Q: The target is an HTH luxR-type domain-containing protein from unclassified Acidobacteriota.

Target sequence: MERNQPGALNLESVTRKFRLTKRETETVKLLLQDLSTKQIASRMDISPNTAKAFLRSVMIKVGAENRTGIIARLLQASKAMNGEGLL

Starting nanobody, numbered sequentially along the chain: QVQLQESGGGSVQAGGSLTLSCAASGYTEQPIFDGWFRQAPGKENEGVAAIRSGVGSKTYADSVKGRFTISRDNAKDTVYLRMNSLKPEDTAIYYCASLGLFPGDGELKVYWGQGTQVTVSS

Here is the predicted structure of the unmutated complex.
């Protein structure tokens, strides 16, 4: 196990921790690719207002105040889970 | 590959100030996100401040709002955490983290620094 290795963010464990839905998880994956709300909406084939609603739902579930806060909470949770191969 | 090096830690009296730096090397593209996290003895890791690339939107933990400021110098690939009005409760090891896309396959990668100690005495 290596804490300093570069690698993929462990989204499966983190999204399970926060009980994100499938659509909320899709929203987070696109947010992590630095897509705007309009780009997220286009990629998910939904309206921009619906994408905003998913982002707000994610904010509530992870305890974040904005999009940057979502990313910070995900990394914080991932570091707390990181260690010697829980998966 | 990407390496993060924290600096600027140390000991100060309550009410004092410190500025932490996180210098990155090895990036081929600007990261999406940079953040500061801290862990005090016997406590869980806590996000302190974060900044997104591009428009530079920021977030702070409630316990540090108004006292800490995160900033980024894109030309130097360096993120700063200016800490004012320090309290004994701010004593912790401070870590920087950076999130970016890996060239070639688009996989997201996260890099962590080794940590720098901040000690605030009353």
């Amino acid at each position: 196990m290596e804490r300093n290795q570069p690698g993929a963010l462990n989204l499966e464990s983190v999204t399970r921790k926060f009980r994100l839905t499938k659509r909320e998880t899709e929203t987070v994956k696109l947010l992590l690719q630095d897509l705007s709300t309009k780009q997220i909406a286009s990629r998910m084939d939904i309206s921009p207002n619906t994408a905003k609603a998913f982002l707000r739902s994610v904010m509530i579930k992870v305890g974040a105040e904005n999009r940057t806060g979502i990313i910070a909470r995900l990394l914080q949770a991932s570091k707390a889970m990181n260690g010697e191969g829980l998966l | 590959q990407v390496q993060l090096q924290e600096s600027g830690g140390g000991s100060v009296q309550a009410g004092g100030s410190l500025t932490l730096s996180c210098a990155a090397s090895g990036y081929t593209e600007q990261p999406i996100f940079d953040g500061w996290f801290r862990q005090a003895p016997g406590k869980e890791n806590e996000g302190v401040a974060a900044i997104r690339s591009g428009v530079g939107s920021k977030t702070y933990a409630d316990s540090v709002k108004g006292r800490f400021t995160i900033s980024r110098d894109n030309a130097k690939d360096t993120v700063y955490l200016r800490m004012n009005s320090l309290k004994p409760e701010d004593t912790a090891i401070y870590y920087c983290a950076s999130l970016g896309l890996f060239p070639g396959d688009g996989e997201l990668k996260v890099y962590w620094g080794q940590g720098t100690q901040v000690t605030v005495s009353s």

A: All structures and binding effects discussed here are computed rather than measured.

Q: Is the binder weaker or stronger with Ile51Val+Val110Leu+Tyr111Pro?

A: Much weaker, by prediction. In the starting binder, Ile51 in CDR2 grazes target Thr68, while Val110 and Tyr111 in CDR3 rest against target Leu75 and Pro6, respectively. The variant cannot be placed reliably on the target, so there are no new contacts to explain the loss. The starting design remains the current lead.

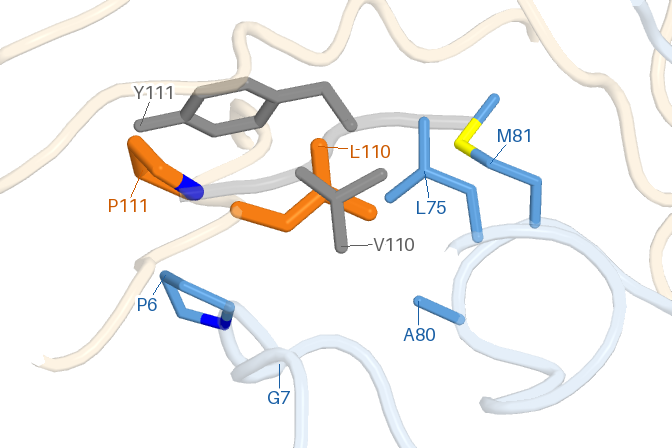
Val110Leu and Tyr111Pro near target Pro6, Gly7 and Leu75, with old side chains gray, new ones orange and target residues blue. In every panel, a dashed line is a polar contact in that particular model; the discussion ignores those that don't recur across predictions.

Q: Should Ile32Val+Lys58Thr+Leu108Ile be avoided?

A: No, it boosts predicted binding and becomes the current lead. In the binder's CDR1, the shorter Val32 still touches target Asp34 but gives up target Gln33. Binder Thr58 keeps the hydrogen bond to target Asn66, which comes from its backbone, and Ile108 meets target Leu32 as leucine did. These similar contacts do not explain the gain, and no single mutation can take the credit.

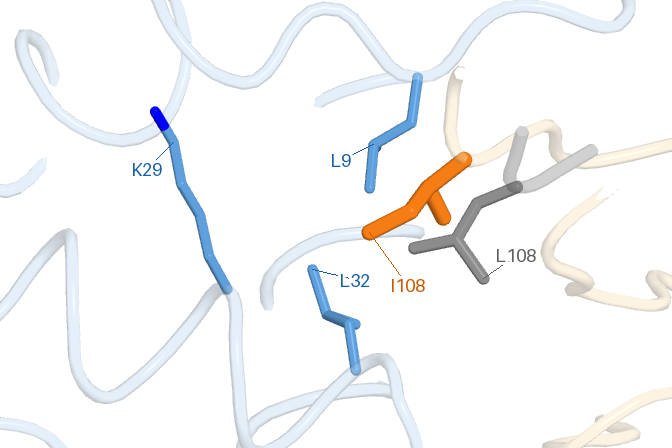
Leu108Ile beside target Leu9, Lys29 and Leu32.

Q: Is Val110His favourable or unfavourable for binding?

A: Unfavourable in the prediction, so it is dropped. In the current lead, Val110 makes a backbone-to-backbone hydrogen bond with target Gly7 and nestles against target Leu9 and Leu75. Histidine keeps these contacts and adds a hydrogen bond to target Asn82. However, binder Gly47 loses its hydrogen bond to target Gln76, and binder Tyr95 leaves target Lys79. The larger, more polar ring may shift how the framework sits.

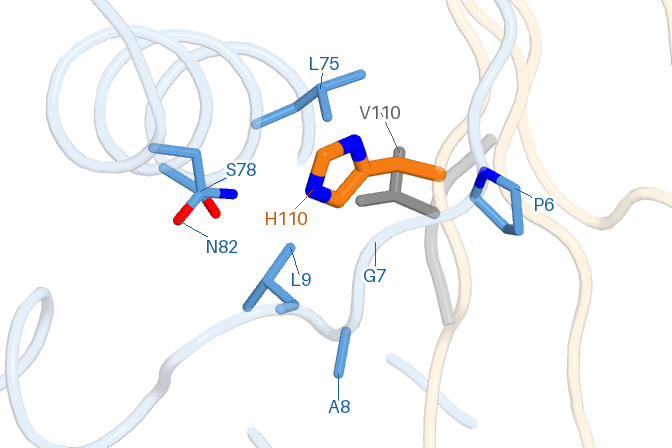
Val110His among target Gly7, Leu9, Leu75 and Asn82.

Q: Weaker or stronger: the binder with Phe33Gly+Arg52Lys+Ser57Tyr?

A: Weaker, as modelled, and the current lead stands. Binder Phe33 covers a helical patch of target Thr68, Ile71, Ala72 and Leu75, whereas glycine only brushes Ile71. Binder Lys52 preserves the salt bridge to target Asp34, but Tyr57 loses serine's hydrogen bond to target Thr68. Uncovering the largely nonpolar patch is a plausible cost, though this trial does not isolate it.

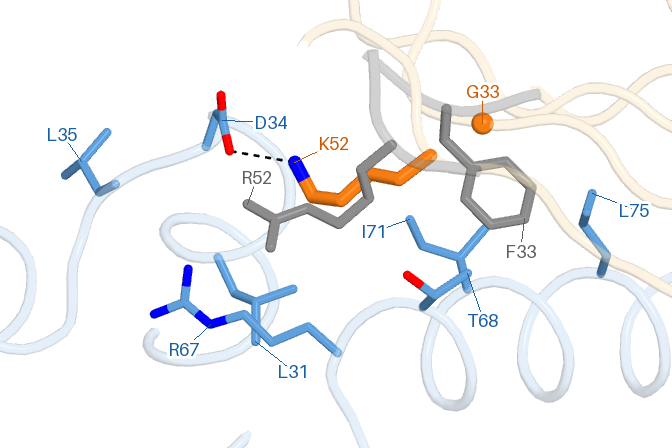
Arg52Lys and Phe33Gly with target Asp34, Thr68, Ile71 and Leu75.

Q: Should Phe33Trp+Thr59Asp+Tyr111Val be avoided?

A: Yes, predicted binding drops sharply. In the current lead, Phe33 covers the helical patch, Thr59 lies against target Thr68 and Gly69, and Tyr111 has no consistent partner. Tryptophan may be too bulky, or aspartate's charge poorly accommodated, but the variant has no dependable bound arrangement in which to check either idea.

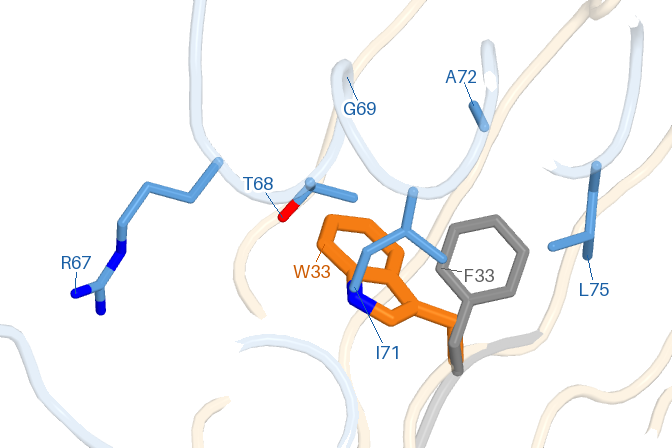
Phe33Trp, laid onto the earlier design's pose, near target Thr68, Ile71, Ala72 and Leu75.

Q: State whether Phe33Leu+Ser57Asp+Val110Asp is favourable or unfavourable.

A: It is computed to be unfavourable and is not kept. Binder Leu33 reaches only Ile71 of the target's patch. Binder Asp57 still hydrogen-bonds to target Thr68, while Asp110 holds on to target Gly7 and Leu75 but loses Leu9. Reduced hydrophobic coverage and a charge placed beside leucines could both contribute.

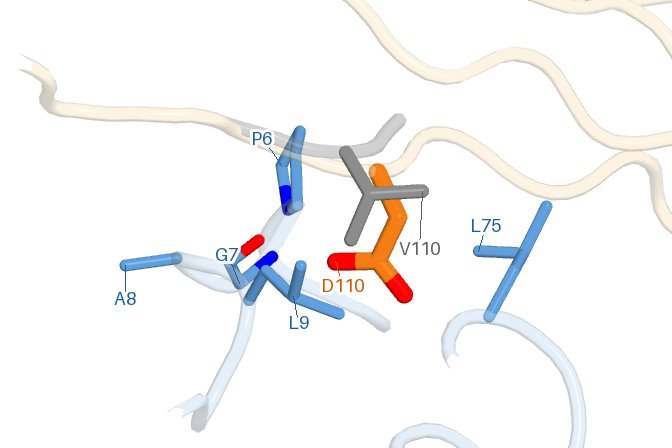
Val110Asp near target Gly7, Leu9 and Leu75.

Q: Does Val32Lys+Phe33Leu+Arg52Leu make the binder weaker or stronger?

A: Weaker, according to the prediction, so the current lead stays. Binder Lys32 only skims target Leu32 and Asp34, forming no salt bridge. Binder Leu33 again contacts just target Ile71, and Leu52 keeps target Thr68 but loses arginine's contacts with target Asp34 and Ile71. Thinner packing over the helix may be responsible.

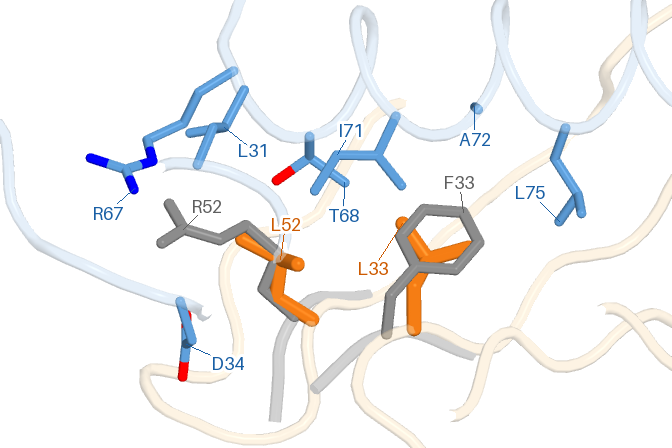
Phe33Leu and Arg52Leu with target Asp34, Thr68, Ile71 and Ala72.

Q: Should Arg52Ser be avoided?

A: No, it improves predicted binding and joins the current lead. Binder Arg52 forms a salt bridge with target Asp34, but also sits near the positive charge of target Arg67. Serine instead hydrogen-bonds to target Thr68, and neighbouring binder Ser53 picks up a hydrogen bond to target Asp34. These bonds, with less repulsion, may outweigh the lost salt bridge. Leucine also removes the charge, but lacks a hydroxyl and appears only alongside other mutations.

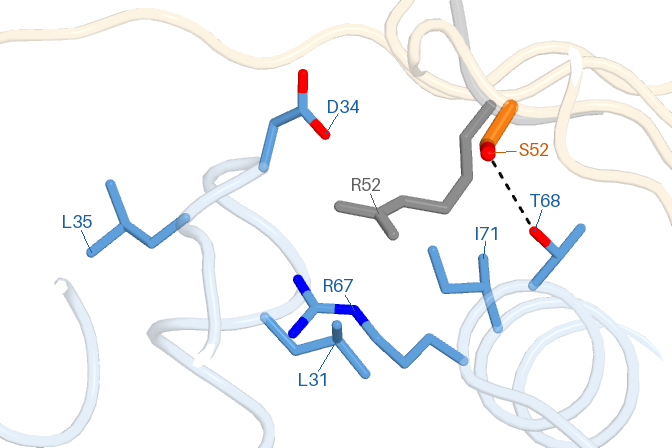
Arg52Ser among target Asp34, Arg67, Thr68 and Ile71.

Q: Is Val32Ser+Thr59Arg+Leu101Ser favourable or unfavourable?

A: Unfavourable for modelled binding, so it is set aside. Binder Ser32 still meets target Asp34, but Arg59 loses target Thr68 while keeping Gly69. In CDR3, Ser101 gives up leucine's contact with target Gln33. The bond from binder Ser53 to target Asp34 also disappears, so several small losses may add up.

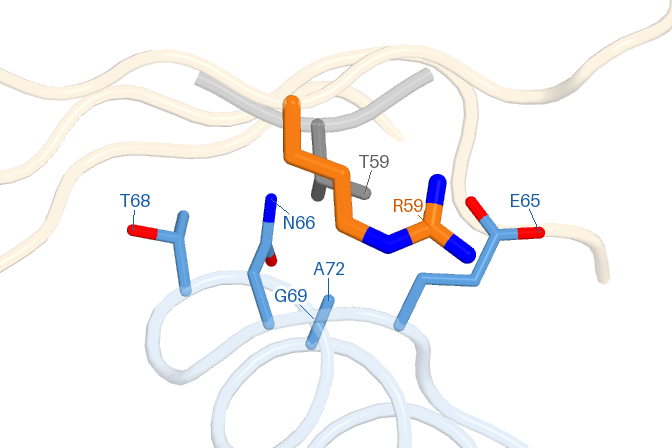
Thr59Arg beside target Asn66, Thr68 and Gly69.

Q: With Ser52 now in the binder, is it weaker or stronger with Val110His?

A: Predicted weaker again, so valine stays. Histidine retains valine's contacts, packs against target Gly7 and Ala8, and adds a hydrogen bond to the Gly7 backbone. Binder Asn45 also gains a backbone hydrogen bond to target Gln76. The contacts do not account for the decline, though burying a polar ring beside leucines may cost more than it returns.

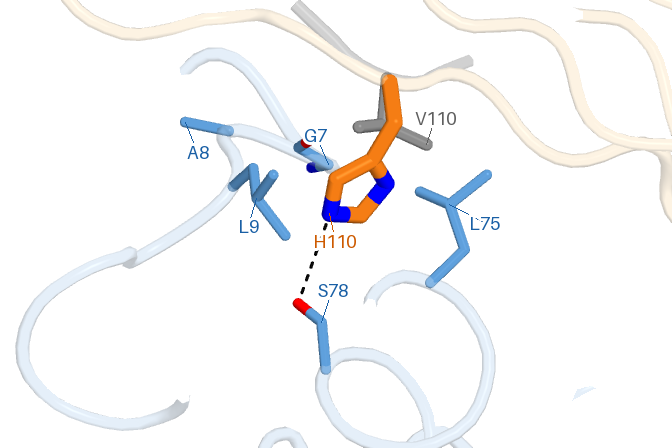
Val110His with target Gly7, Ala8, Leu9 and Leu75.

Q: Should Leu101Phe be avoided?

A: No, binding is expected to strengthen, and this becomes the current lead. Both side chains lie against target Gln33. The partner is unchanged, but a flat aromatic ring may offer the glutamine a broader surface, which is consistent with the small serine losing this contact.

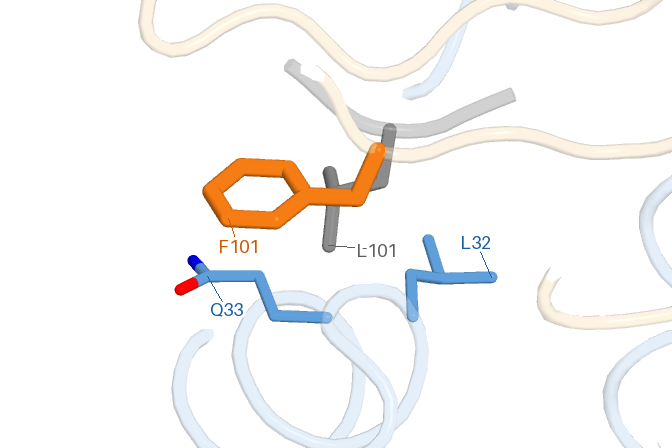
Leu101Phe next to target Leu32 and Gln33.

Q: State whether Phe33Leu+Gly106Leu+Val110His is favourable or unfavourable.

A: Strongly unfavourable by prediction, and none of it carries forward. Binder Leu33 keeps target Ile71 and Ala72 but loses Thr68 and Leu75. Binder Leu106 finds no lasting partner, and His110 adds a hydrogen bond to target Ser78. Elsewhere, binder Ile108 gains backbone pairing with target Leu9, while binder Gly47 and Ser57 lose hydrogen bonds to target Gln76 and Thr68. Val110His already fares worse alone, and the other mutations may compound that.

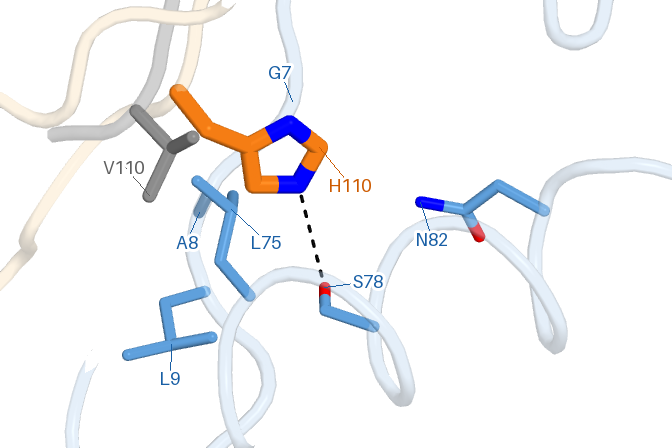
Val110His near target Gly7, Leu9, Leu75 and Ser78.

Q: Weaker or stronger: the binder with Gly54Arg+Gly106Leu+Lys109Tyr?

A: Far weaker, as computed, leaving the current lead in place. Binder Arg54 hydrogen-bonds to the backbone of target Asp34, a residue glycine hardly reaches, but binder Ser52 loses its bond to target Thr68. Binder Tyr109 trades a glancing contact with target Gly7 for equally faint ones with Gln5 and Ala8, and binder Leu106 stays unengaged. Replacing the glycines may strain CDR2 and CDR3.

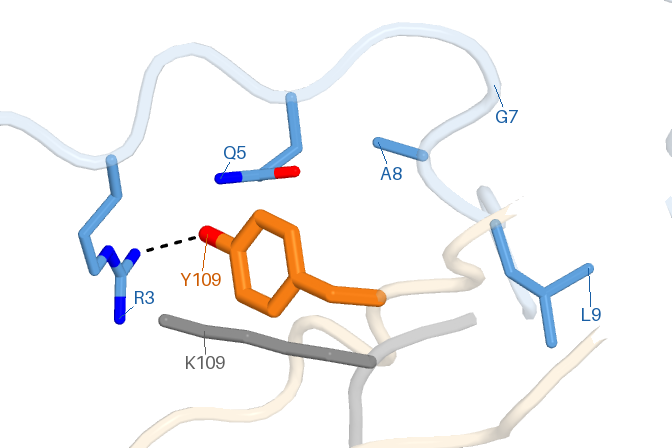
Lys109Tyr near target Gln5, Gly7 and Ala8.

Q: Should Ser57Tyr+Thr58Ser+Val110Ser be avoided?

A: Yes, modelled binding falls steeply. The backbone hydrogen bonds at these positions survive, but binder Tyr57 loses the side-chain bond to target Thr68. Binder Ser110 gains a bond to the backbone of target Gly7 while abandoning target Leu9 and Leu75, and binder Asn45 leaves target Lys79. The new polar bond is probably a poor exchange for hydrophobic packing.

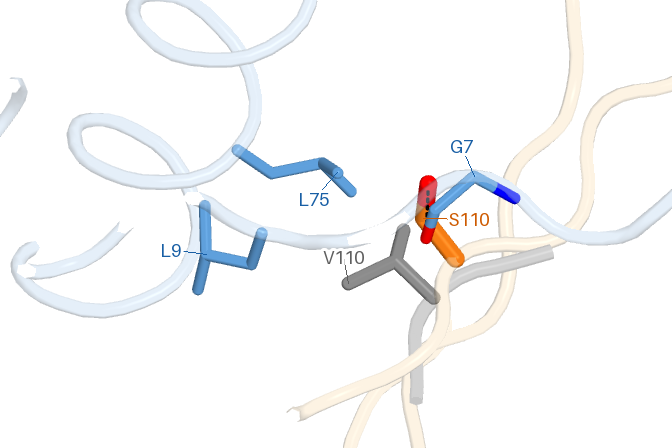
Val110Ser with target Gly7, Leu9 and Leu75.

Q: Is Gly106Leu alone favourable or unfavourable?

A: Unfavourable in the prediction, so glycine stays. Neither residue makes a stable contact with the target, so contacts offer no explanation. Glycine may permit a CDR3 shape that leucine resists, which would also fit the poor results of both combinations containing this mutation.

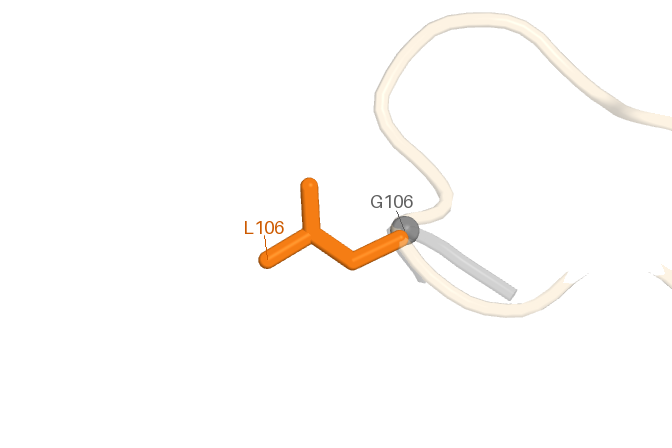
Gly106Leu, with no target residue close enough to be drawn.

Q: Is the binder weaker or stronger with Ser57Asp?

A: Neither; predicted binding is about the same, and the current lead keeps serine. Binder Asp57 retains the backbone hydrogen bond to target Thr68 but loses the side-chain one. That suggests the hydroxyl's bond contributes little here.

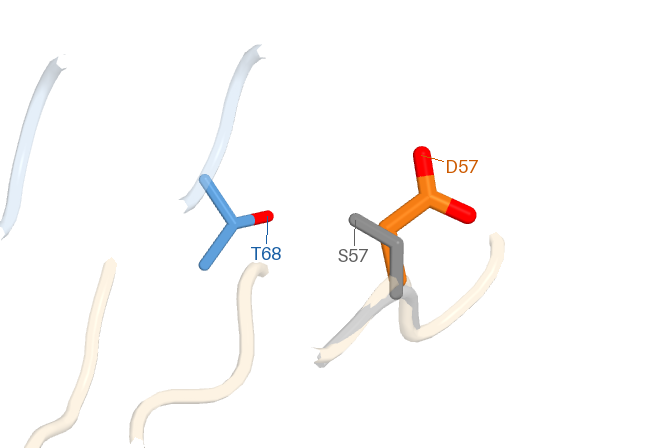
Ser57Asp beside target Thr68.

Q: Which design comes out best overall?

A: The one carrying Ile32Val+Arg52Ser+Lys58Thr+Leu101Phe+Leu108Ile. It is predicted to bind far better than the starting design, with moderate confidence in the modelled interface.

Final sequence: QVQLQESGGGSVQAGGSLTLSCAASGYTEQPVFDGWFRQAPGKENEGVAAISSGVGSTTYADSVKGRFTISRDNAKDTVYLRMNSLKPEDTAIYYCASLGFFPGDGEIKVYWGQGTQVTVSS

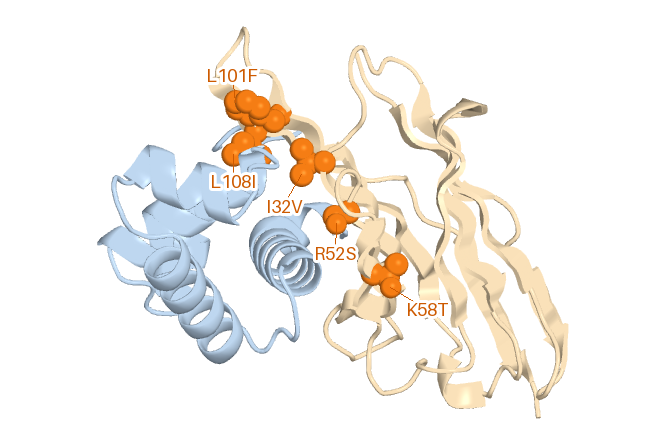
The whole final complex, with the target pale blue, the binder pale orange and side chains that differ from the start as orange spheres.

Q: What does this target want from a binder?

A: The predictions favour hydrophobic cover for the target surface around Ile71, Ala72 and Leu75, supplied by binder Phe33, framework Phe37 and Val110, which also reaches target Leu9. They prefer a small hydroxyl side chain to arginine at binder position 52, facing target Thr68, and an aromatic ring at 101, against target Gln33. Binder Val32, Thr59 and Ile108 add packing, while the backbone at 47, 57, 58 and 110 provides hydrogen bonds. Position 57 accepts serine or aspartate.

They disfavour histidine at binder position 110 and leucine in place of Gly106, each seen alone. Every trial replacing binder Phe33 or Thr59, or putting another residue at 110, also fares worse, although accompanying mutations make that evidence less direct. Extra hydrogen bonds are no guarantee of better predicted binding, and the best-faring designs keep binder Phe33 and Val110 in place.